Q: How does a small protein grip a surface that is greasy in the middle and charged around the rim? That is the problem posed by this site on the sulfhydryl oxidase from Heterotrichida. The sequence shown may be only one domain of it.
Target sequence: MECPLSKPEVGNGTWHLLHTITAYYPDSPTDKDKSHYQEFFTTFPYVYPCRPCAHNFQKLVQENPPILDSRITLSIWLCKMHNIVNKMLDKNEFKCTMKELDMRWKRGPSECYETSPSELDIVY
The binder is a 67-residue minibinder.
Starting binder sequence: QDFNYRLDELLDIFQDDEFLEYIARISRATFRRLFDFFAFDFPDEIRRRADELFDELYRESRRRYNQ

Here is the predicted structure of the unmutated complex.
Amino acid sequence: MECPLSKPEVGNGTWHLLHTITAYYPDSPTDKDKSHYQEFFTTFPYVYPCRPCAHNFQKLVQENPPILDSRITLSIWLCKMHNIVNKMLDKNEFKCTMKELDMRWKRGPSECYETSPSELDIVY
Amino acid sequence: QDFNYRLDELLDIFQDDEFLEYIARISRATFRRLFDFFAFDFPDEIRRRADELFDELYRESRRRYNQ
């Protein structure tokens, strides 16, 4: 039997999703890109199912709008936002260099690219 | 201790090699906006020291990019 994710598990998955979204934001975004991402980050907290978590993030976004000029500005923006929330929750802060952000959310270590044993020797 | 950690964190971000690869796509105004945002919650003394570094940091990043 599979249980629904706990609130901490949903929170961790949500941050993982958000960081992935910013890691793949265009380096040279169009005005339409900027409009879509602005709308997403301002609206998302209103539908997130953890009211205290969402309230903190909503307030931060209102005071500190996303910096949508490029992938690097948006990625660093989200990392700072995440660290502010983590500090409020007595959680560890992460380094916000692009090297660390790309490693964690886009590239990953080489172990992530190992072939699954269950897929070995499959012929198509 | 807080002073050293926060200022080192700022320098690490704005001197990161991957960051510098993209600096040409960021105007001075955008660079300043990101810098100000990252430092907005710094204690007053640390924020003042960060502000003193901005012009040098921006000039150095542009120099390294143009090399």

A: The target offers Ile67, Ile72, Ile76, Trp77 and Met81 as a nonpolar patch, ringed by Lys80, Lys87 and Lys99 and by the acids Asp69, Glu93 and Asp102. The binder has to bury greasy side chains while matching charges at the edge. Structures and outcomes here are all computed: each verdict rests on how a structure prediction model judges the interface, not on a measurement.

Q: Start with trial 1, Ile13Tyr, near the end of the binder's helix 1. How does it fare?

A: It comes out far behind the starting design in the prediction, so the start stays the running best. Ile13 packs against the target's Ile76, Cys96 and Thr97. Tyr13 has no reliably modelled position there, perhaps because a bulkier side chain with a polar hydroxyl suits that spot less well.

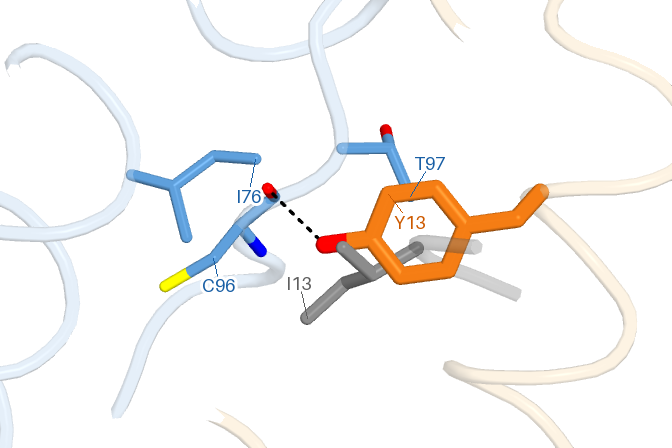
Ile13Tyr, with the old side chain gray, the new one orange, and target residues Ile76, Cys96 and Thr97 blue. Each close-up shows one of several predicted models, with close polar atoms joined by dashes; only those that persist from model to model count as bonds in the text.

Q: Trial 2 is Phe19Met, on the binder's helix 2. What does the swap do?

A: It comes out ahead in the prediction, and becomes the running best. Phe19 sits on the target's Ile72 and Ile76, and Met19 covers the same pair. A flexible, nonpolar chain may simply suit two isoleucines better than a flat ring. Nearby, Glu18 now also reaches Ile72 and Tyr22 hydrogen-bonds to Ser70, though Ile13 loses its contact with Ile76.

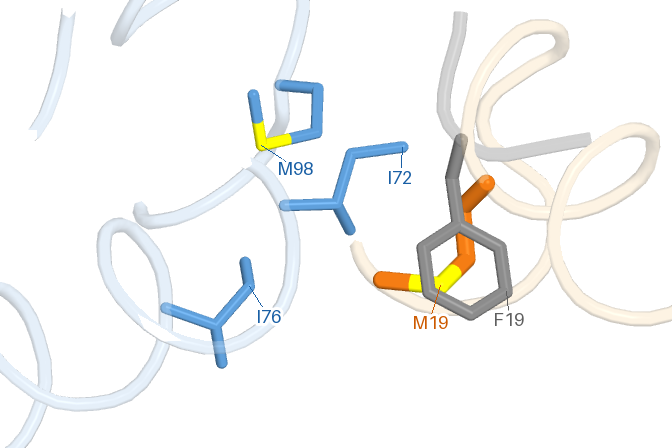
Phe19Met beside target residues Ile72, Ile76 and Met98.

Q: Trial 3 puts Glu9Met into that running best, on helix 1. Glu9 lies near an acid of the target, doesn't it?

A: It does, and yet the swap comes out behind, so it is dropped. Glu9 is close to the target's Glu93, a like-charge pairing that looks unfavorable, but Met9 hardly makes contact there. The contacts don't explain the loss. They do warn against judging a residue by one awkward neighbor.

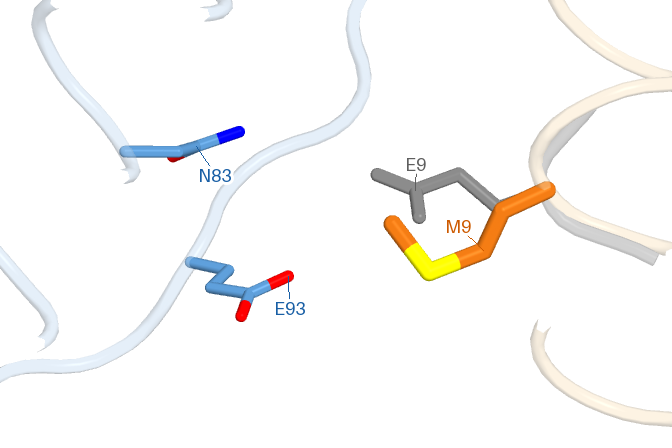
Glu9Met near target residues Asn83 and Glu93.

Q: Trial 4 is Glu18Asp + Asp41Glu: one acid gets shorter on helix 2, the other longer in the loop after helix 3. What happens?

A: The pair falls far behind the running best, which stays. Glu18 forms a salt bridge with the target's Arg71 and packs on Ile72 and Met98; Asp18 keeps only its uneasy closeness to Asp102. Asp41 has a salt bridge with Lys80, which Glu41 scarcely reaches. Charge is unchanged at both positions, so side-chain length probably matters, but the trial can't say at which one.

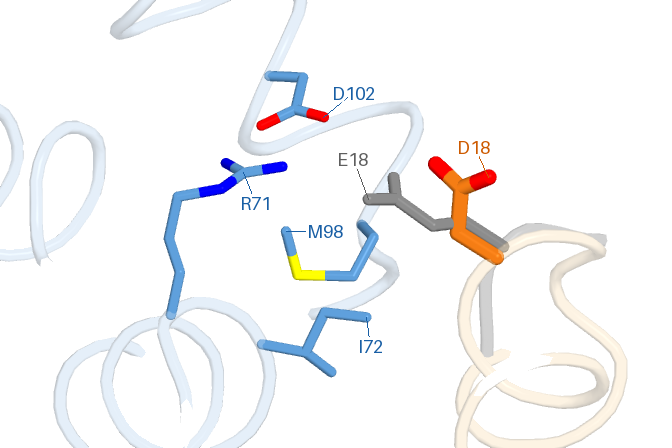
Glu18Asp with target residues Arg71, Ile72, Met98 and Asp102.

Q: Trial 5 is Leu34Pro + Phe37Ile, both on helix 3. Does the running best tolerate them?

A: No, the prediction puts them far behind. Leu34 packs on the target's Thr73, while Phe37 spans Asn64, Ile67, Trp77, Lys80 and Met81. Neither replacement is placed with any confidence. Proline tends to disrupt a helix, which may be enough to upset both, so Phe37Ile can't be judged separately.

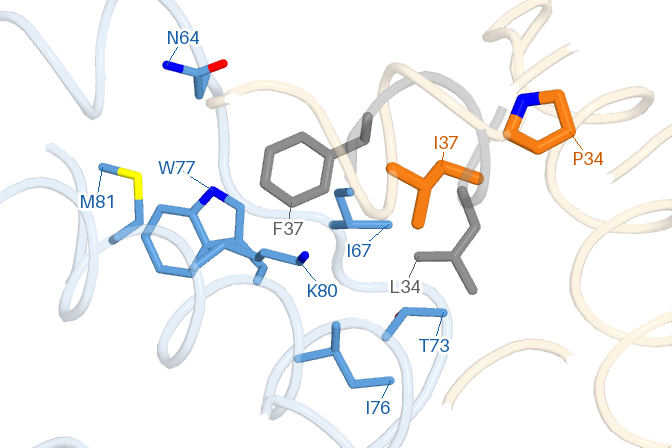
Leu34Pro and Phe37Ile with target residues Asn64, Ile67, Thr73, Ile76, Trp77, Lys80 and Met81.

Q: Trial 6 is Asp16Ile + Glu18Ser, at the loop between helices 1 and 2 and the start of helix 2. And the verdict?

A: Far behind again, with the running best unchanged. Asp16 packs on the target's Met98 and its side chain hydrogen-bonds to the backbone of Lys99; Glu18 has its Arg71 salt bridge. Both swaps remove a negative charge, and neither new residue settles into a dependable position. Losing those polar contacts is a likely cause, though the shares can't be divided.

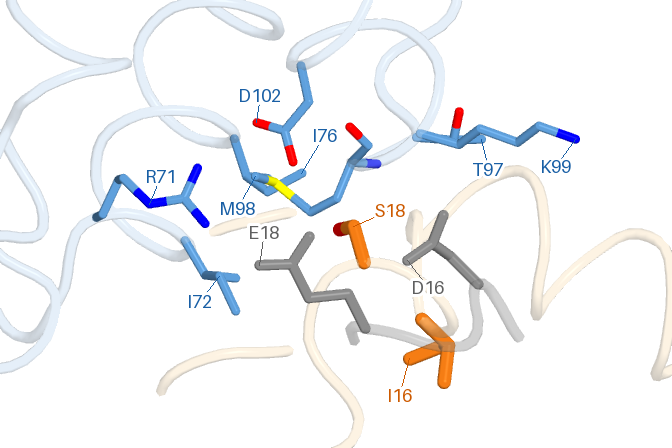
Asp16Ile and Glu18Ser laid onto the earlier design's pose, with target residues Arg71, Ile72, Ile76, Thr97, Met98, Lys99 and Asp102.

Q: Trial 7 combines Phe37Tyr + Asp41Glu. Tyr37 keeps the ring, so is that enough?

A: Not in this pairing, which comes out far behind. Tyr37 still packs on the target's Ile67 and Trp77 but loses Asn64, Lys80 and Met81, and Glu41 has no steady contact with the target. The added hydroxyl may sit poorly among greasy neighbors, but the change at 41 could equally be responsible.

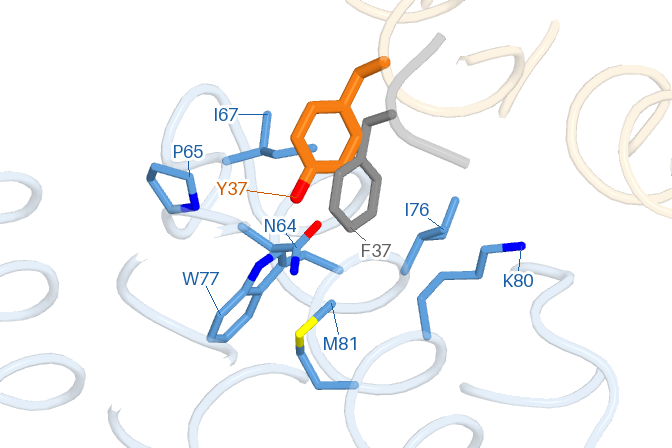
Phe37Tyr with target residues Asn64, Pro65, Ile67, Ile76, Trp77, Lys80 and Met81.

Q: Trial 8 is a single swap, Tyr22Leu, on helix 2. What does it show?

A: It lands far behind, so Tyr22 stays. Tyr22 hydrogen-bonds to the target's Ser70 and packs on Ser70, Ile72 and Thr73; Leu22 keeps only Ile72. Leucine can't make that hydrogen bond, and since nothing else is swapped, the loss belongs to this position.

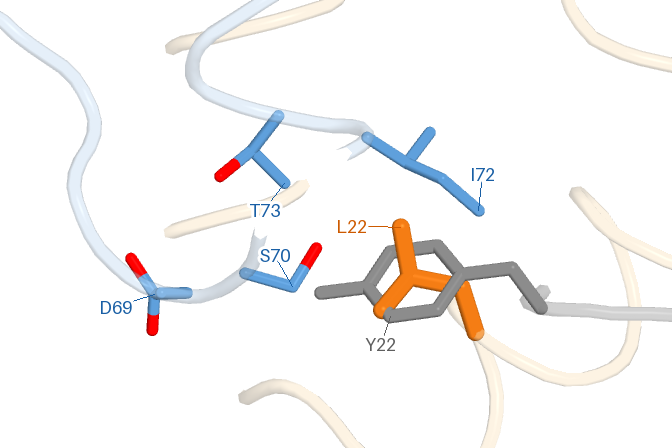
Tyr22Leu with target residues Asp69, Ser70, Ile72 and Thr73.

Q: Trial 9 is Asp16Gln + Asp41Trp, in the two loops. Can a neutral polar chain and a large ring stand in for the two acids?

A: The prediction says no: far behind, running best retained. Asp16's hydrogen bond to the Lys99 backbone and Asp41's salt bridge with Lys80 both vanish, and neither newcomer is confidently placed. Both swaps give up negative charge near target lysines, a plausible reason, though not one that separates them.

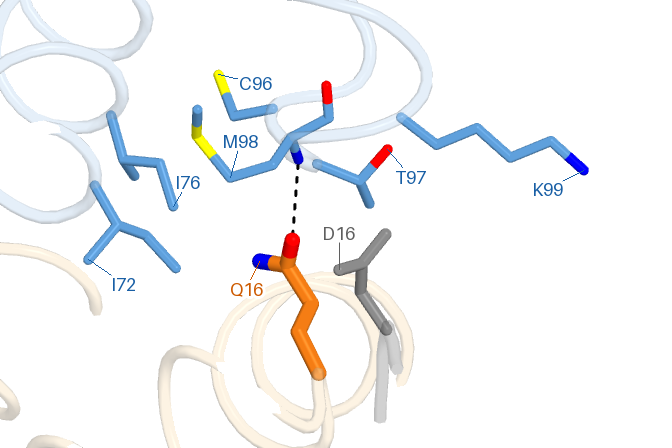
Asp16Gln with target residues Ile72, Ile76, Cys96, Thr97, Met98 and Lys99.

Q: Trial 10 returns to position 22 with Tyr22Ile. Does the branched chain change the picture?

A: It still comes out behind, though by less than leucine did. Ile22, like Leu22, touches only the target's Ile72, and the Ser70 hydrogen bond is gone. The whole binder also shifts on the surface. Both swaps fit the idea that a purely greasy chain is too little here; the contacts don't clearly explain why isoleucine loses less.

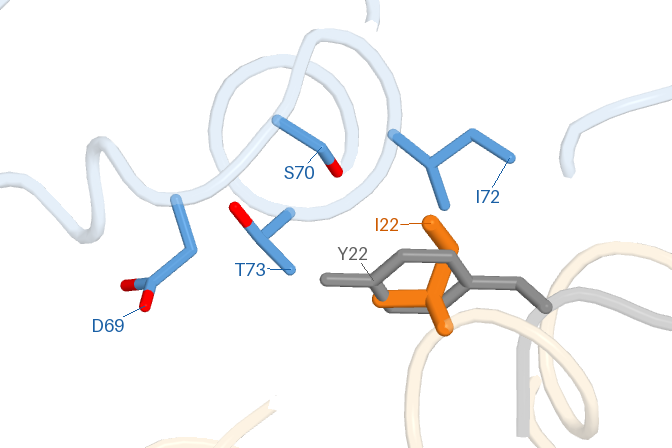
Tyr22Ile with target residues Asp69, Ser70, Ile72 and Thr73.

Q: Trial 11 is Leu34Gln + Asp41Glu, on helix 3 and the loop after it. How do they do together?

A: Far behind, and the running best stands. Leu34's packing on the target's Thr73 and Asp41's salt bridge with Lys80 are both lost, with no trustworthy position for either new side chain. A polar glutamine may be a poor substitute for a greasy leucine, but Asp41Glu clouds the reading.

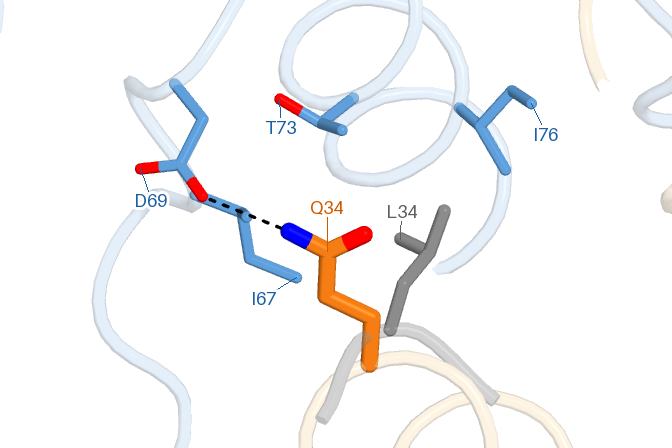
Leu34Gln with target residues Ile67, Asp69, Thr73 and Ile76.

Q: Trial 12 is Asp2Leu + Leu20Phe, at the start of the chain and on helix 2. Do these residues even face the target?

A: Neither has steady contact with it, before or after, yet the pair comes out ahead and becomes the running best. Elsewhere, Asp16 now packs on the target's Thr97, and Phe38 on Ile76 and Cys96. The swaps may act through the binder's own fold, but the contacts don't show how, or which swap matters.

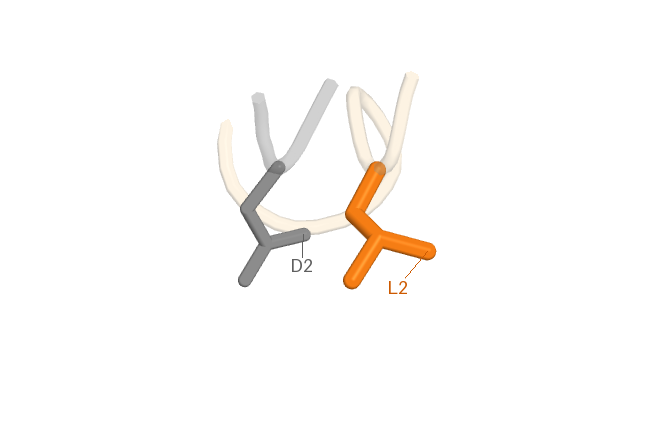
Asp2Leu, with no target residue close enough to be drawn.

Q: Trial 13 puts Arg6Asn + Asp41Asn into the new running best. Both charges go, so what follows?

A: The design drops far behind. Arg6, on helix 1, has a salt bridge with the target's Glu93 despite lying near Lys80 and Lys87, and Asp41 has its own with Lys80. Neutral asparagine can form neither, and neither Asn6 nor Asn41 keeps a steady contact. Losing both charge pairs is a reasonable explanation for the combined result.

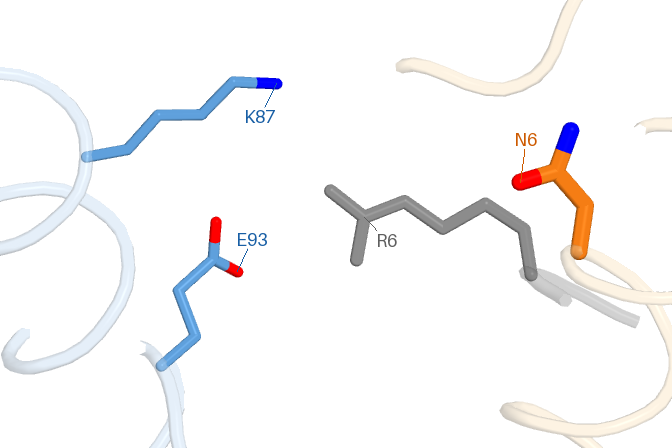
Arg6Asn with target residues Lys87 and Glu93.

Q: Trial 14 is Leu7Ile, on helix 1. Any effect?

A: It comes out level with the running best and isn't carried forward. Neither residue touches the target, and the swap trades one greasy side chain for another of equal size.

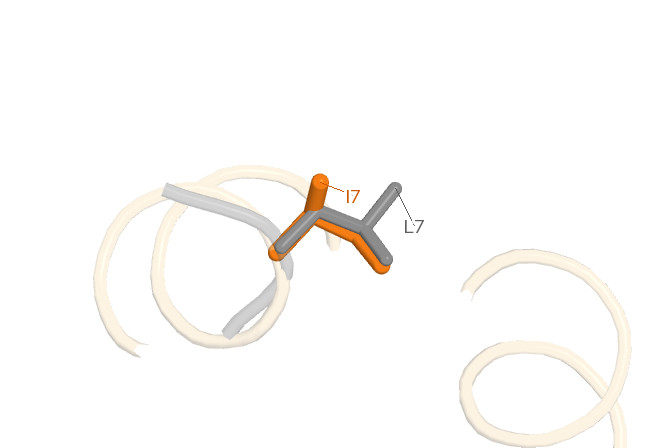
Leu7Ile, with no target residue close enough to be drawn.

Q: And trial 15, Leu57Ile, on helix 4?

A: Also about even, so the running best stays. Position 57 is out of the target's reach with either side chain, which fits the lack of effect.

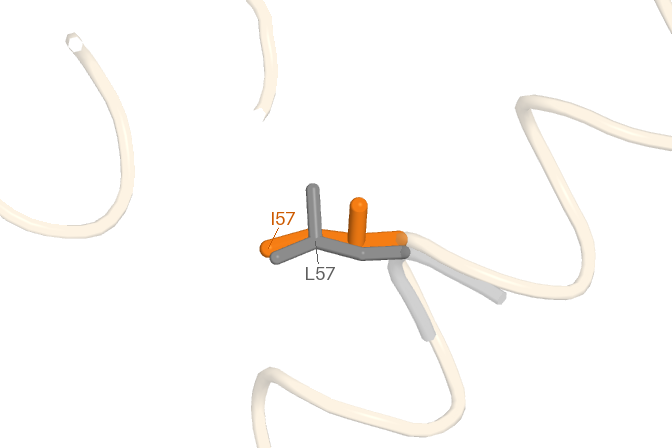
Leu57Ile, with no target residue close enough to be drawn.

Q: Trial 16, Glu52Ala, removes a charge from helix 4. Does that register?

A: Hardly: the prediction sees no real difference, and Glu52 is kept. It has no steady contact with the target, so its charge probably contributes little to the interface.

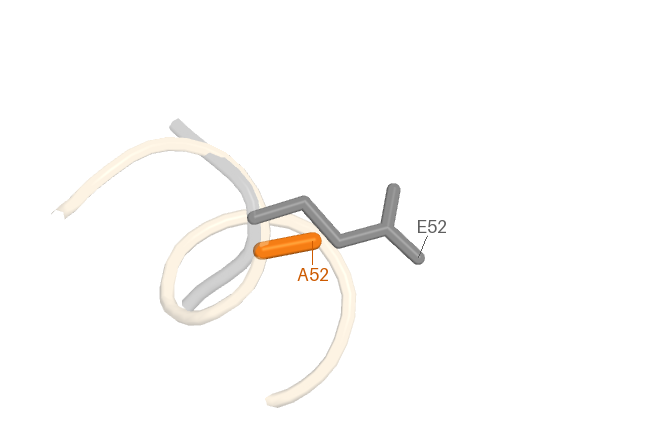
Glu52Ala, with no target residue close enough to be drawn.

Q: Trial 17 is Arg6Leu + Thr30Asp, on helices 1 and 3. What now?

A: This pair comes out behind, and is dropped. Leu6 can't replace Arg6's salt bridge with the target's Glu93. Thr30 only grazes Asp69, and Asp30 makes no steady contact, perhaps because like charges repel. Either swap could carry the cost.

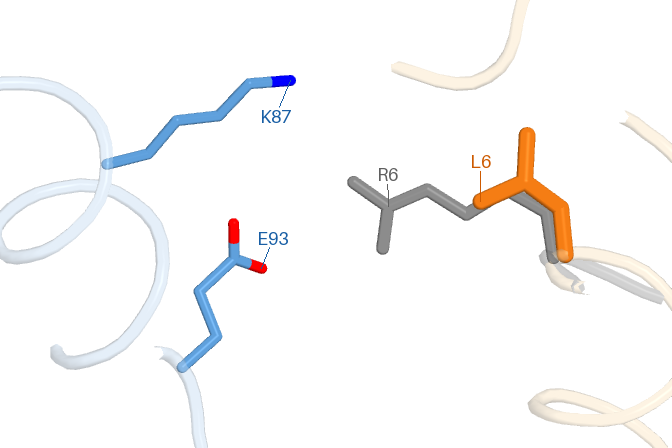
Arg6Leu with target residues Lys87 and Glu93.

Q: Trial 18 is Glu9Met + Asp16Glu. Does a longer acid at 16 serve?

A: The pair comes out far behind, even though Glu16 still packs on the target's Thr97 and Met98 and hydrogen-bonds to the backbone of Met98 and Lys99. So its local contacts don't explain the result. Elsewhere, Arg6 loses its salt bridge with Glu93 and Phe38 its packing on Ile76 and Cys96. Glu9Met came out behind alone, so Asp16Glu can't be blamed with certainty.

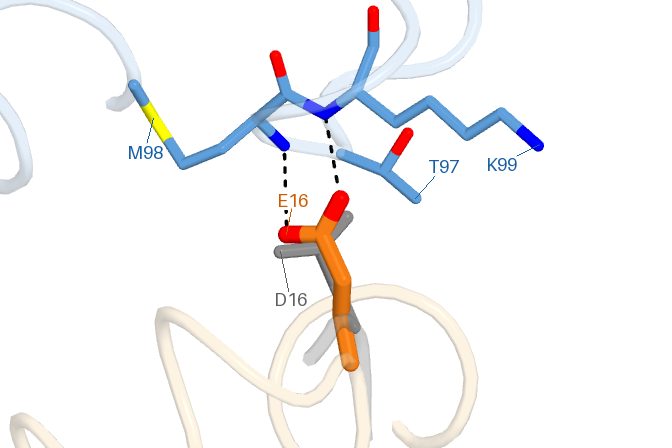
Asp16Glu with target residues Thr97, Met98 and Lys99.

Q: Which design stands at the end?

A: The one from trial 12, carrying Phe19Met, Asp2Leu and Leu20Phe. It is predicted to be far ahead of the start, though whether it binds is unknown.
Final binder sequence: QLFNYRLDELLDIFQDDEMFEYIARISRATFRRLFDFFAFDFPDEIRRRADELFDELYRESRRRYNQ

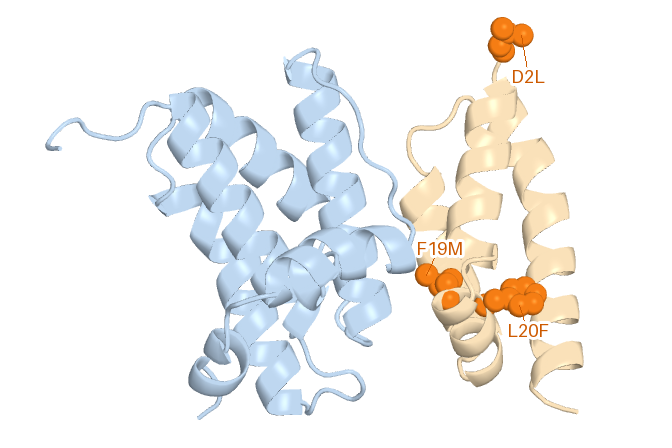
The whole final complex, target pale blue and binder pale orange, with the side chains that differ from the start as orange spheres.

Q: So what does this target want from a binder?

A: The predictions favor a greasy center. Position 19 does better with flexible methionine than with phenylalanine on Ile72 and Ile76, and position 13 favors isoleucine over tyrosine. Phe37 and Leu34 also appear to belong to this core, but their swaps always came in pairs, so that lesson is softer.

Position 22 wants both a ring and a polar group: tyrosine reaches Ser70, and neither leucine nor isoleucine makes up for it.

At the rim, the predictions favor keeping Arg6 opposite Glu93, Glu18 opposite Arg71, Asp16 by the Lys99 backbone and Asp41 opposite Lys80. Every design that changed one of these came out behind, but always with a second swap, so none is proven alone. Glu9 is best left in place too, for reasons the contacts don't reveal.

What to avoid, then, is trading rim charges for neutral chains, assuming that a longer or shorter acid is equivalent, or putting proline within helix 3. Away from the target, Leu7, Leu57 and Glu52 look tolerant of the swaps tried, while positions 2 and 20 show that residues out of contact can still matter.